# Changing a nanobody against a CopG domain protein

The target is a ribbon-helix-helix protein CopG domain-containing protein.

Target sequence: MTSDARFVIISGQESLSDLHEMLLDVDRHLKLSRFALVTLLRRYLEDHISAEGVVDLMEALEMNERVNVDTPRDVGINDVLFELANPEINGDLTKAKALSLIKTLSSKGDGG

Starting nanobody, numbered sequentially along the chain: EVQLVESGGGLVQAGGSLRLSCVASGIISSDDFLAWYRQPPGNERDWVATITPRKKIYADSVKGRFTVSRDNAKNTLYLQMNSLEPEDTATYYCWDIDNNIWGQGTLVTVSS

This is the structural model for those sequences.
């Protein structure tokens, strides 16, 4: 990634502690894609990470100005971040919710 | 370009059993998450079951009655439905989560 070295791609495979450390790096901007969110939700479905761990991470991602979604027209990512970061408004993360969110993230960007 | 085709739907008496198949037209990775959804008449699609490389996960309403399985050699996902109830009446869809591919659906009608 030589042409845009300031952007670090979140893969969704990173440990939660590594992701939180990446968010502390003030010199780097992060890209968050639909794929990374799907990957994180898949890890929750397999019990590799807890619901609380996902929620804490989503809150940190939503609050960080250096996190960029992949495209401005991809409103699915912002909706998922809001849904997950605000359980007191939107309800707790469950397996059914995770699958519903993956379904939303897996539709085409233009609503297809 | 992979396509998914469900089959095995039909009319069955309450308390009966039915086995659904979802056959892919090409190779599905053994790492893919595969799911069954159902859409009751006039309602939204509801999650039924998901199979991952490590887990089989079920909605509460079908747990203990339905079993999801896959045969990787045949590129086929199965749903064994036992102790069927009229509330199980729906069009059943398979979904390859990783590739975001849905089947066309197969109708299951459970009569009392």
């Amino acid at each position: 990634m030589t042409s845009d070295a300031r952007f670090v791609i979140i893969s969704g495979q990173e440990s939660l502690s590594d992701l939180h450390e990446m968010l502390l790096d003030v010199d780097r901007h992060l890209k968050l894609s639909r794929f990374a969110l799907v990957t994180l939700l898949r890890r929750y479905l397999e019990d590799h990470i807890s619901a609380e761990g996902v929620v804490d991470l989503m809150e940190a991602l939503e609050m960080n100005e250096r996190v960029n979604v992949d495209t401005p027209r991809d409103v699915g990512i912002n909706d998922v971040l809001f849904e997950l970061a605000n359980p007191e408004i939107n309800g707790d993360l469950t397996k059914a919710k995770a699958l519903s969110l993956i379904k939303t993230l897996s539709s085409k960007g233009d609503g297809g | 370009e992979v396509q998914l085709v469900e089959s095995g739907g039909g009319l069955v008496q309450a308390g009966g059993s039915l086995r659904l198949s979802c056959v892919a037209s090409g190779i599905i990775s053994s790492d893919d998450f595969l799911a069954w959804y159902r859409q009751p008449p006039g309602n939204e699609r509801d999650w039924v079951a998901t199979i991952t490389p490590r887990k089989k996960i079920y909605a509460d309403s079908v747990k203990g009655r339905f079993t999801v399985s896959r045969d990787n050699a045949k590129n086929t996902l199965y749903l064994q439905m036992n102790s069927l109830e009229p509330e199980d009446t729906a069009t059943y869809y398979c979904w390859d989560i990783d590739n975001n591919i849905w089947g066309q659906g197969t109708l299951v009608t459970v009569s009392s």

All structures and binding effects here are computed, and none has been tested by experiment.

The first mutant combines T52S and R54A in CDR2 with N100S in CDR3, and is predicted to impair binding severely. In the starting design, our template, Thr52 hydrogen-bonds to the target's Glu46, Arg54 to its Glu46 and His48, and Asn100 to the backbone of its Ser106. The mutant cannot be placed reliably on the target. Shrinking all three side chains may weaken these bonds, but their effects cannot be separated.

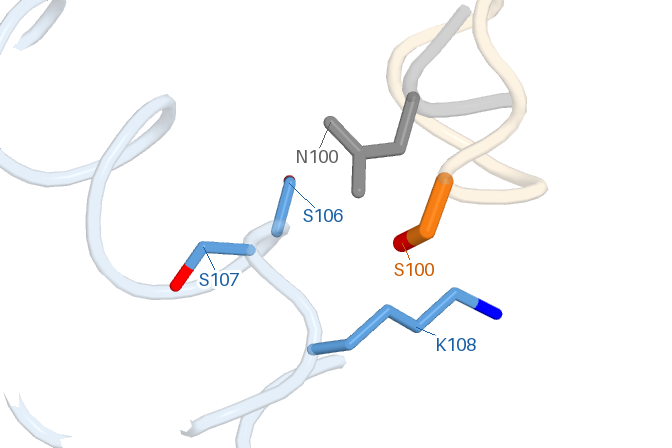
N100S near the target's Ser106, Ser107 and Lys108, with the old side chain gray, the new one orange and target residues blue. In every panel, a dashed line is a polar contact in that particular model; the text follows the consensus of the predictions, so the two can differ.

N100M alone is also predicted to impair binding greatly. Methionine lacks the amide that bonds to the target's Ser106 backbone, and no dependable complex emerges. In this template, it apparently gains nothing to offset that loss.

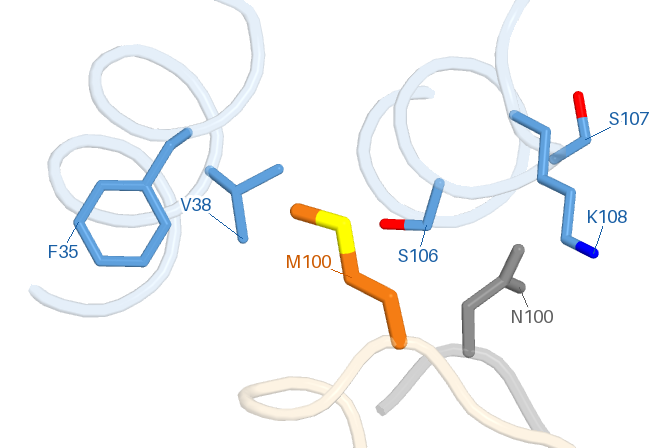
N100M with the target's Phe35, Val38 and Ser106 to Lys108.

Pairing F33E in CDR1 with K55Y in CDR2 is predicted to impair binding. The nanobody's Phe33 lies against the target's Arg42, Leu45 and Glu46, while its Lys55 forms a salt bridge with the target's Asp47. The new arrangement is uncertain, but glutamate would replace a broad ring with a negative charge near Glu46, and tyrosine cannot make the salt bridge. Either could be costly.

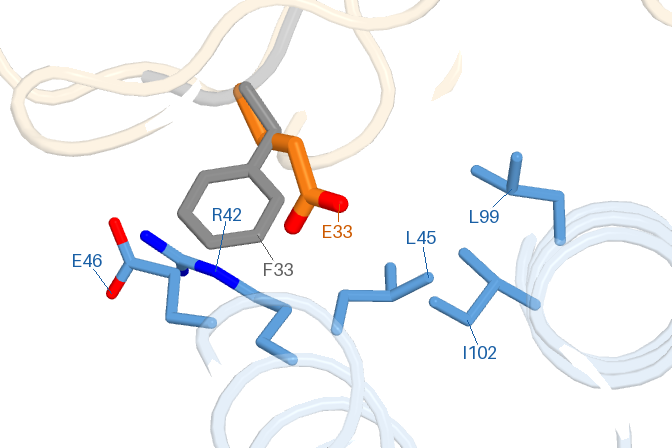
F33E overlaid on the template's pose, with the target's Arg42, Leu45, Glu46, Leu99 and Ile102.

With T52V and N100Y, the prediction is badly impaired binding. Valine has threonine's shape without the hydroxyl for the target's Glu46, and tyrosine puts a large ring where an amide met the target's Ser106. Both changes remove a hydrogen-bonding group from its place, though the model is too uncertain to show which matters.

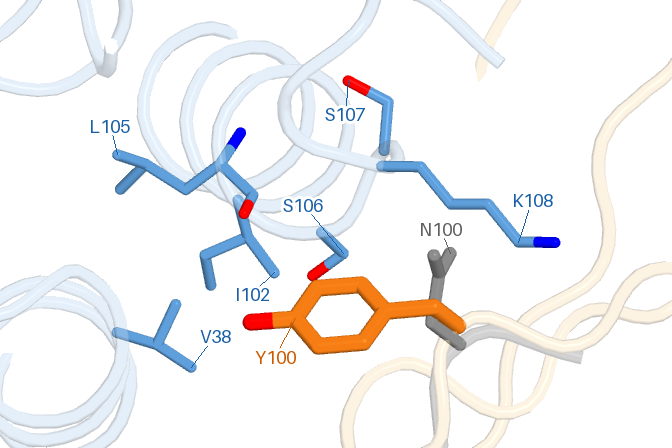
N100Y overlaid on the template's pose, with the target's Val38, Ile102 and Leu105 to Lys108.

D31F in CDR1, R54H in CDR2 and D98T in CDR3 are together predicted to improve binding. Asp31 had a backbone hydrogen bond to the target's Arg42, whereas Phe31 makes no lasting contact. His54 gives up arginine's contacts with the target's His48 but still touches and hydrogen-bonds to Glu46. Thr98 replaces a salt bridge to Arg42 with a hydrogen bond. These contacts do not readily explain the gain. All three changes enter the template.

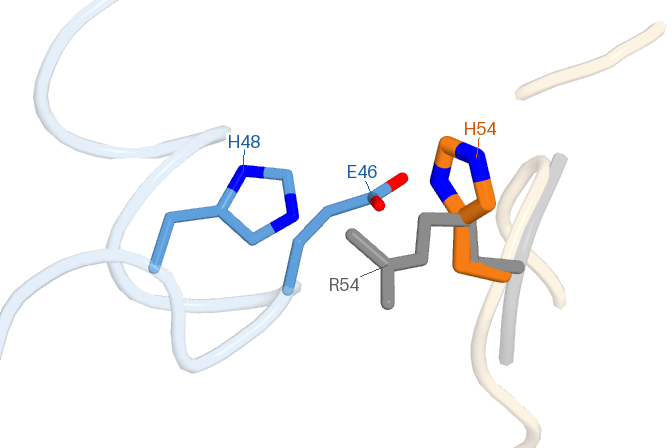
R54H beside the target's Glu46 and His48.

On this new template, N100M is again predicted to impair binding sharply. The nanobody loses its amide bond partner for the target's Ser106 and finds no convincing position, so the three adopted changes do not make methionine acceptable.

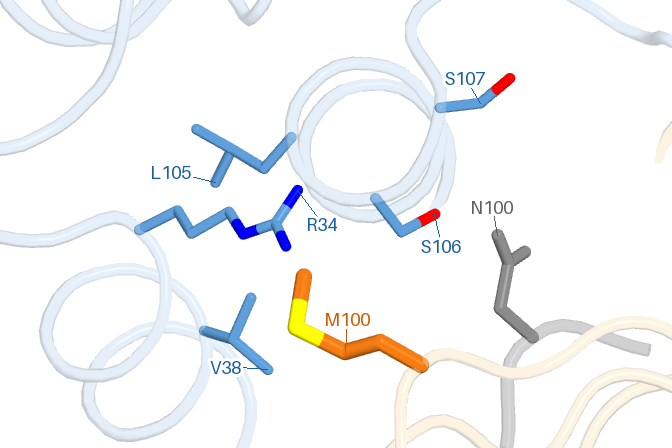
N100M with the target's Arg34, Val38 and Leu105 to Ser107.

A mutant carrying F33L in CDR1 and T50D and I57L in CDR2 is predicted to impair binding heavily, and its placement is unresolved. Leucine offers less surface than Phe33 to the target's Arg42, Leu45 and Glu46. Aspartate brings a charge to where Thr50 touches the target's nonpolar Leu99. I57L reshapes the side chain resting on the target's Leu45 and Lys95. Any of these could contribute.

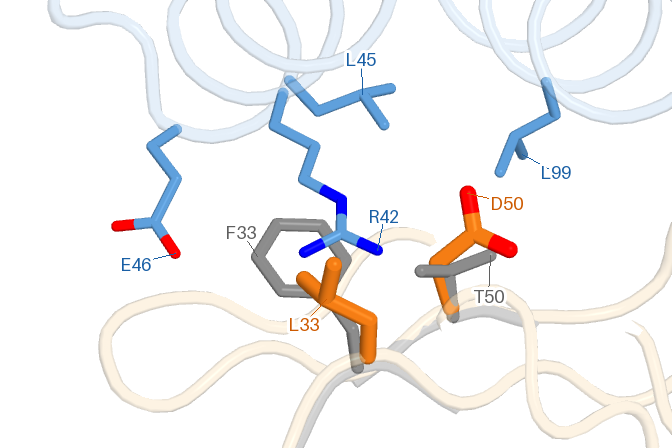
F33L and T50D overlaid on the template's pose, with the target's Arg42, Leu45, Glu46 and Leu99.

The reversion F31D leaves predicted binding essentially unchanged. Neither side chain holds a steady contact with the target, and the loss of the hydrogen bond from the nanobody's Thr98 to the target's Arg42 has little apparent cost. The earlier gain therefore probably came from R54H, D98T or both. The template keeps Phe31.

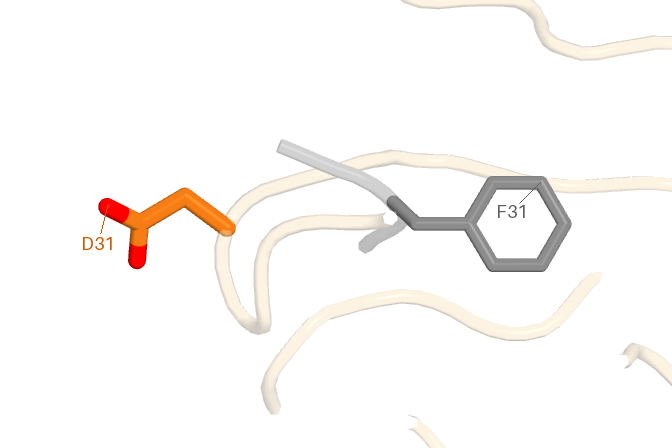
F31D with the template overlaid on the new pose and no target residue close enough to draw.

I57N is predicted to impair binding substantially. The nanobody's Ile57 rests on the target's Leu45 and Lys95, and the mutant yields no trustworthy complex. A short, neutral amide probably can neither supply that nonpolar contact nor compensate by pairing with the lysine's charge.

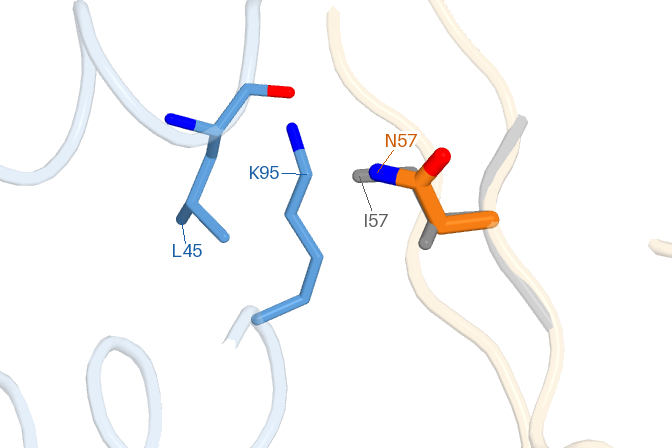
I57N overlaid on the template's pose, with the target's Leu45 and Lys95.

Enlarging the CDR1 ring with F33W is predicted to improve binding. Trp33 meets the same target residues as phenylalanine, Arg42, Leu45 and Glu46, and its broader face plausibly covers them more fully. Elsewhere, framework Trp47 reaches the target's Lys95, and the nanobody's His54 adds a backbone hydrogen bond to Glu46. This mutant becomes the template.

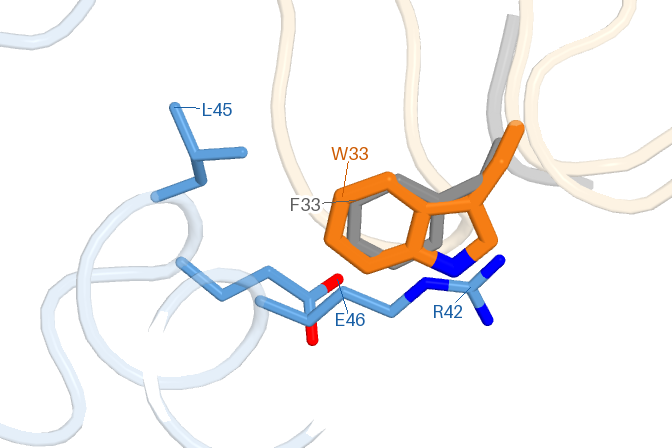
F33W against the target's Arg42, Leu45 and Glu46.

Two lysines, H54K and N100K, are predicted to impair binding markedly. They replace the histidine bonded to the target's Glu46 and the asparagine bonded to its Ser106. Lysine could in principle pair with glutamate, but no reliable structure shows this, and the loss cannot be assigned to either change.

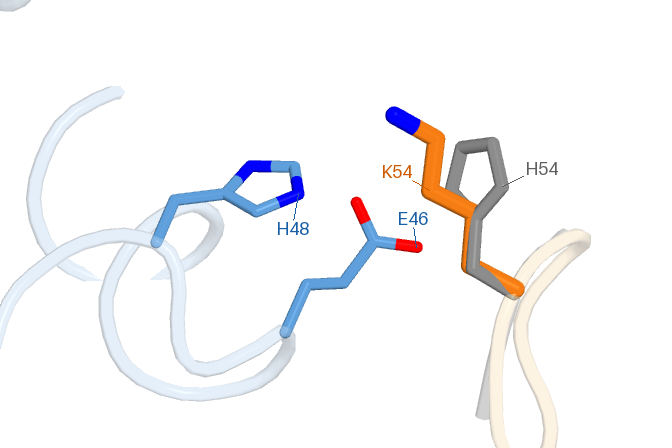
H54K overlaid on the template's pose, with the target's Glu46 and His48.

N100M, now in the Trp33 template, is once more predicted to impair binding severely. The complex is again poorly defined, suggesting that the larger CDR1 ring does not make up for the lost bond to the target's Ser106.

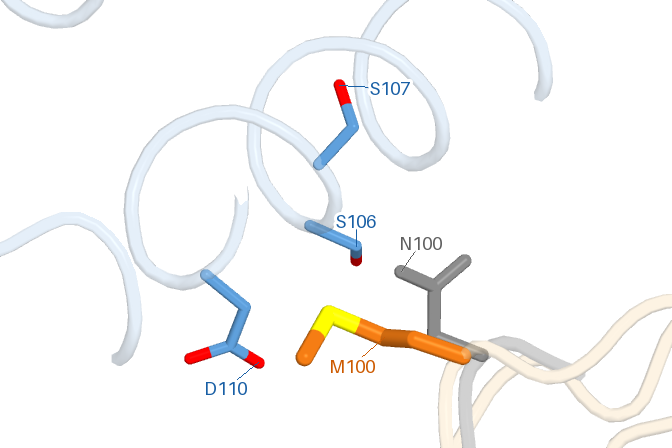
N100M with the target's Ser106, Ser107 and Asp110.

Remodeling CDR2 with T50F, K55N and I57E is predicted to leave binding about the same. Phe50 extends threonine's contact with the target's Leu99 to Leu45 and Lys95. Asn55 trades the salt bridge for hydrogen bonds to the target's Asp47 and Leu45 backbone. Glu57 leaves Leu45 and forms a salt bridge with Lys95, though it also sits near the like-charged Asp47. The nanobody's Trp47 loses touch with Lys95, and its Thr52 is less snug against Glu46. Gains and losses seem to cancel, and the template stays.

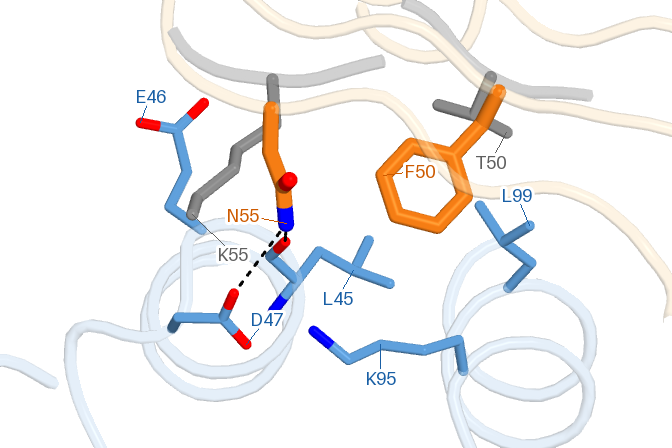
K55N and T50F with the target's Leu45, Glu46, Asp47, Lys95 and Leu99.

W95L and N100M, both in CDR3, are together predicted to improve binding. Trp95 lay against the target's Ile102 and Lys103, while the smaller Leu95 touches Ser106. Met100 forgoes asparagine's hydrogen bond and nestles against the target's Arg34, Phe35, Val38 and Ser106, a partly hydrophobic patch that suits a flexible, nonpolar side chain. The framework joins in, with Tyr37 hydrogen-bonding to the target's Leu99 backbone and touching Lys103, and the Arg45 backbone bonding to Lys103. The nanobody's Trp47, Thr52 and His54 each give up a little contact.

Since N100M alone fared poorly on this same template, its effect depends on W95L. Removing the bulky tryptophan may let the nanobody settle so that methionine reaches the patch, although W95L is never tried alone. Both changes join the template.

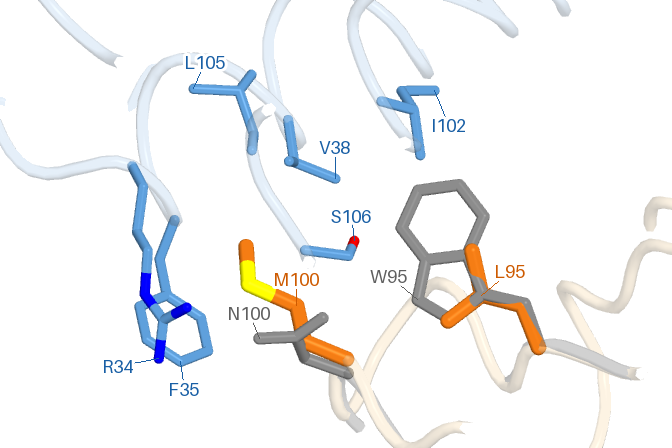
N100M and W95L with the template overlaid on the new pose, beside the target's Arg34, Phe35, Val38, Ile102, Leu105 and Ser106.

K55V in CDR2 is predicted to impair binding greatly. Lys55 now runs along the target's Leu45 and Glu46 and pairs with Asp47, despite the nearby positive charge of the target's Lys95. The valine mutant has no well-defined placement. Unlike lysine or asparagine, valine offers Asp47 no polar partner, which may explain the loss.

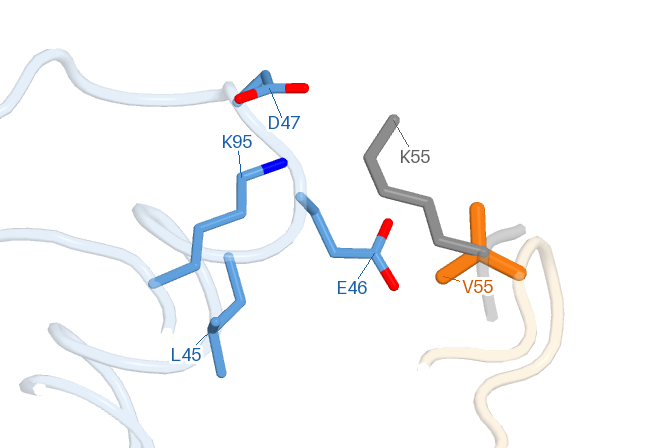
K55V with the target's Leu45, Glu46, Asp47 and Lys95.

For I97S in CDR3, strongly impaired binding is predicted. Ile97 sits against the target's Arg42 and Ile102, whereas serine only hydrogen-bonds to Arg42. The nanobody's Lys55 and Thr98 gain hydrogen bonds to the target's Leu45 backbone and Arg42, respectively, while its Ile57 loses contact with Lys95 and its Trp102 no longer lies snugly against Ser106. Extra hydrogen bonds apparently cannot replace the nonpolar fit.

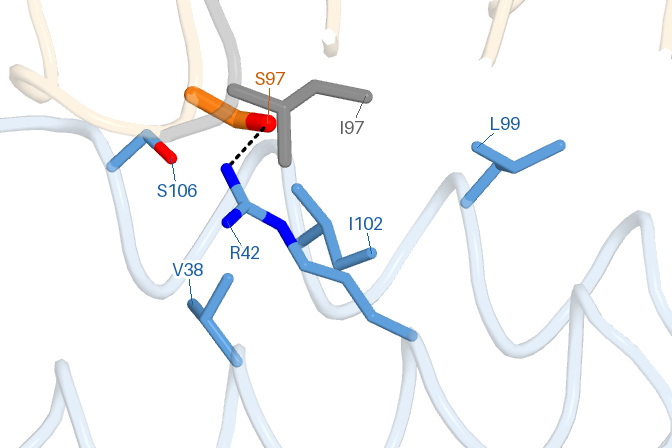
I97S with the target's Val38, Arg42, Leu99, Ile102 and Ser106.

Trimming CDR2 with I57A is predicted to impair binding considerably. Ile57 touches the target's Lys95 in this template, and a lone methyl group is probably too short to do so. The resulting complex is too uncertain to confirm this.

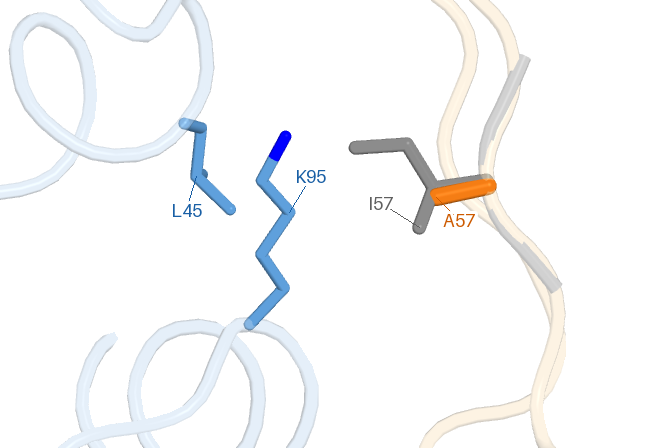
I57A overlaid on the template's pose, with the target's Leu45 and Lys95.

T50L, also in CDR2, makes no appreciable difference to predicted binding. Leucine touches the target's Leu99 just as threonine does, and the nanobody's Lys55 and Thr98 pick up hydrogen bonds to the target's Leu45 backbone and Arg42. The site seems to accept a larger nonpolar side chain without rewarding it, so Thr50 stays.

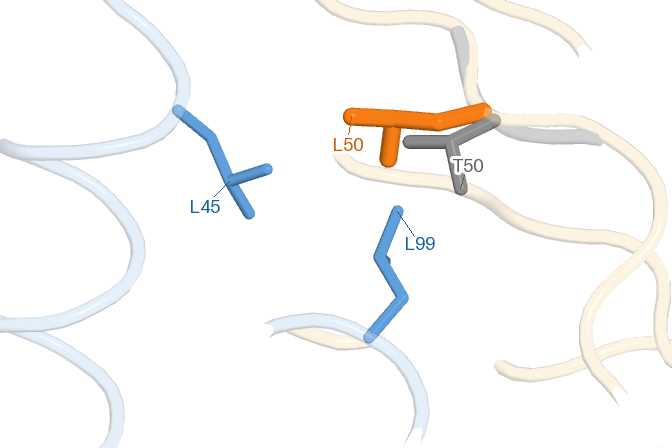
T50L beside the target's Leu45 and Leu99.

I97K is predicted to impair binding drastically. No credible placement emerges, but lysine would put a positive charge where isoleucine meets the target's positive Arg42 and hydrophobic Ile102. Like the serine result, this suggests that the position needs nonpolar bulk.

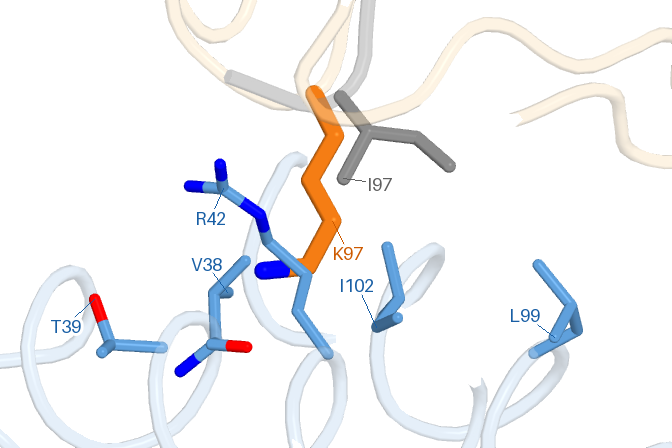
I97K overlaid on the template's pose, with the target's Val38, Thr39, Arg42, Leu99 and Ile102.

The best design overall carries D31F, F33W, R54H, W95L, D98T and N100M. It is predicted to bind far better than the starting nanobody, and its interface is modeled with confidence.

Final sequence: EVQLVESGGGLVQAGGSLRLSCVASGIISSFDWLAWYRQPPGNERDWVATITPHKKIYADSVKGRFTVSRDNAKNTLYLQMNSLEPEDTATYYCLDITNMIWGQGTLVTVSS

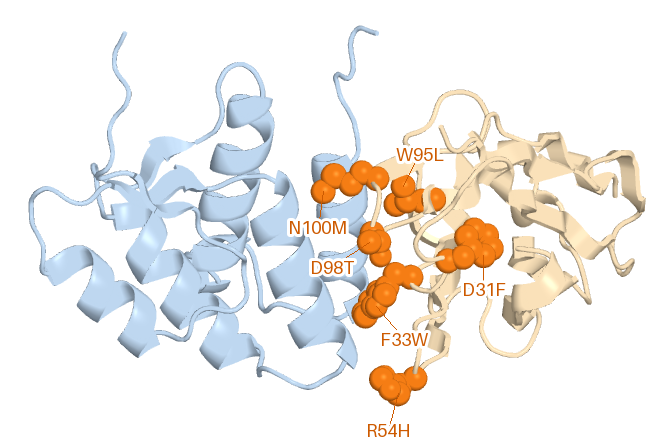
The final complex, with the target pale blue, the nanobody pale orange and side chains that differ from the start as orange spheres.

Against this target, the predictions favor broad nonpolar contact with its helices. That means tryptophan at nanobody position 33 over the target's Arg42, Leu45 and Glu46, and isoleucine at 97 against Arg42 and Ile102. Methionine at 100 suits the target's Phe35 and Val38 patch when paired with leucine at 95. With tryptophan at 95, asparagine is preferred. The framework's Tyr37, Arg45, Trp47 and Trp102 complete the modeled contact from the target's Ala96 to Ser106.

In CDR2, the predictions favor polar partners for the target's acids, with Thr52 and His54 at Glu46 and Lys55 at Asp47. Position 57 should reach the target's Lys95, as isoleucine does, or as glutamate does alongside Phe50 and Asn55. Position 31 appears to matter little, and position 50 accepts threonine or leucine. The predictions argue against serine or lysine at 97, alanine or asparagine at 57, valine at 55, and replacing Asn100 while Trp95 remains.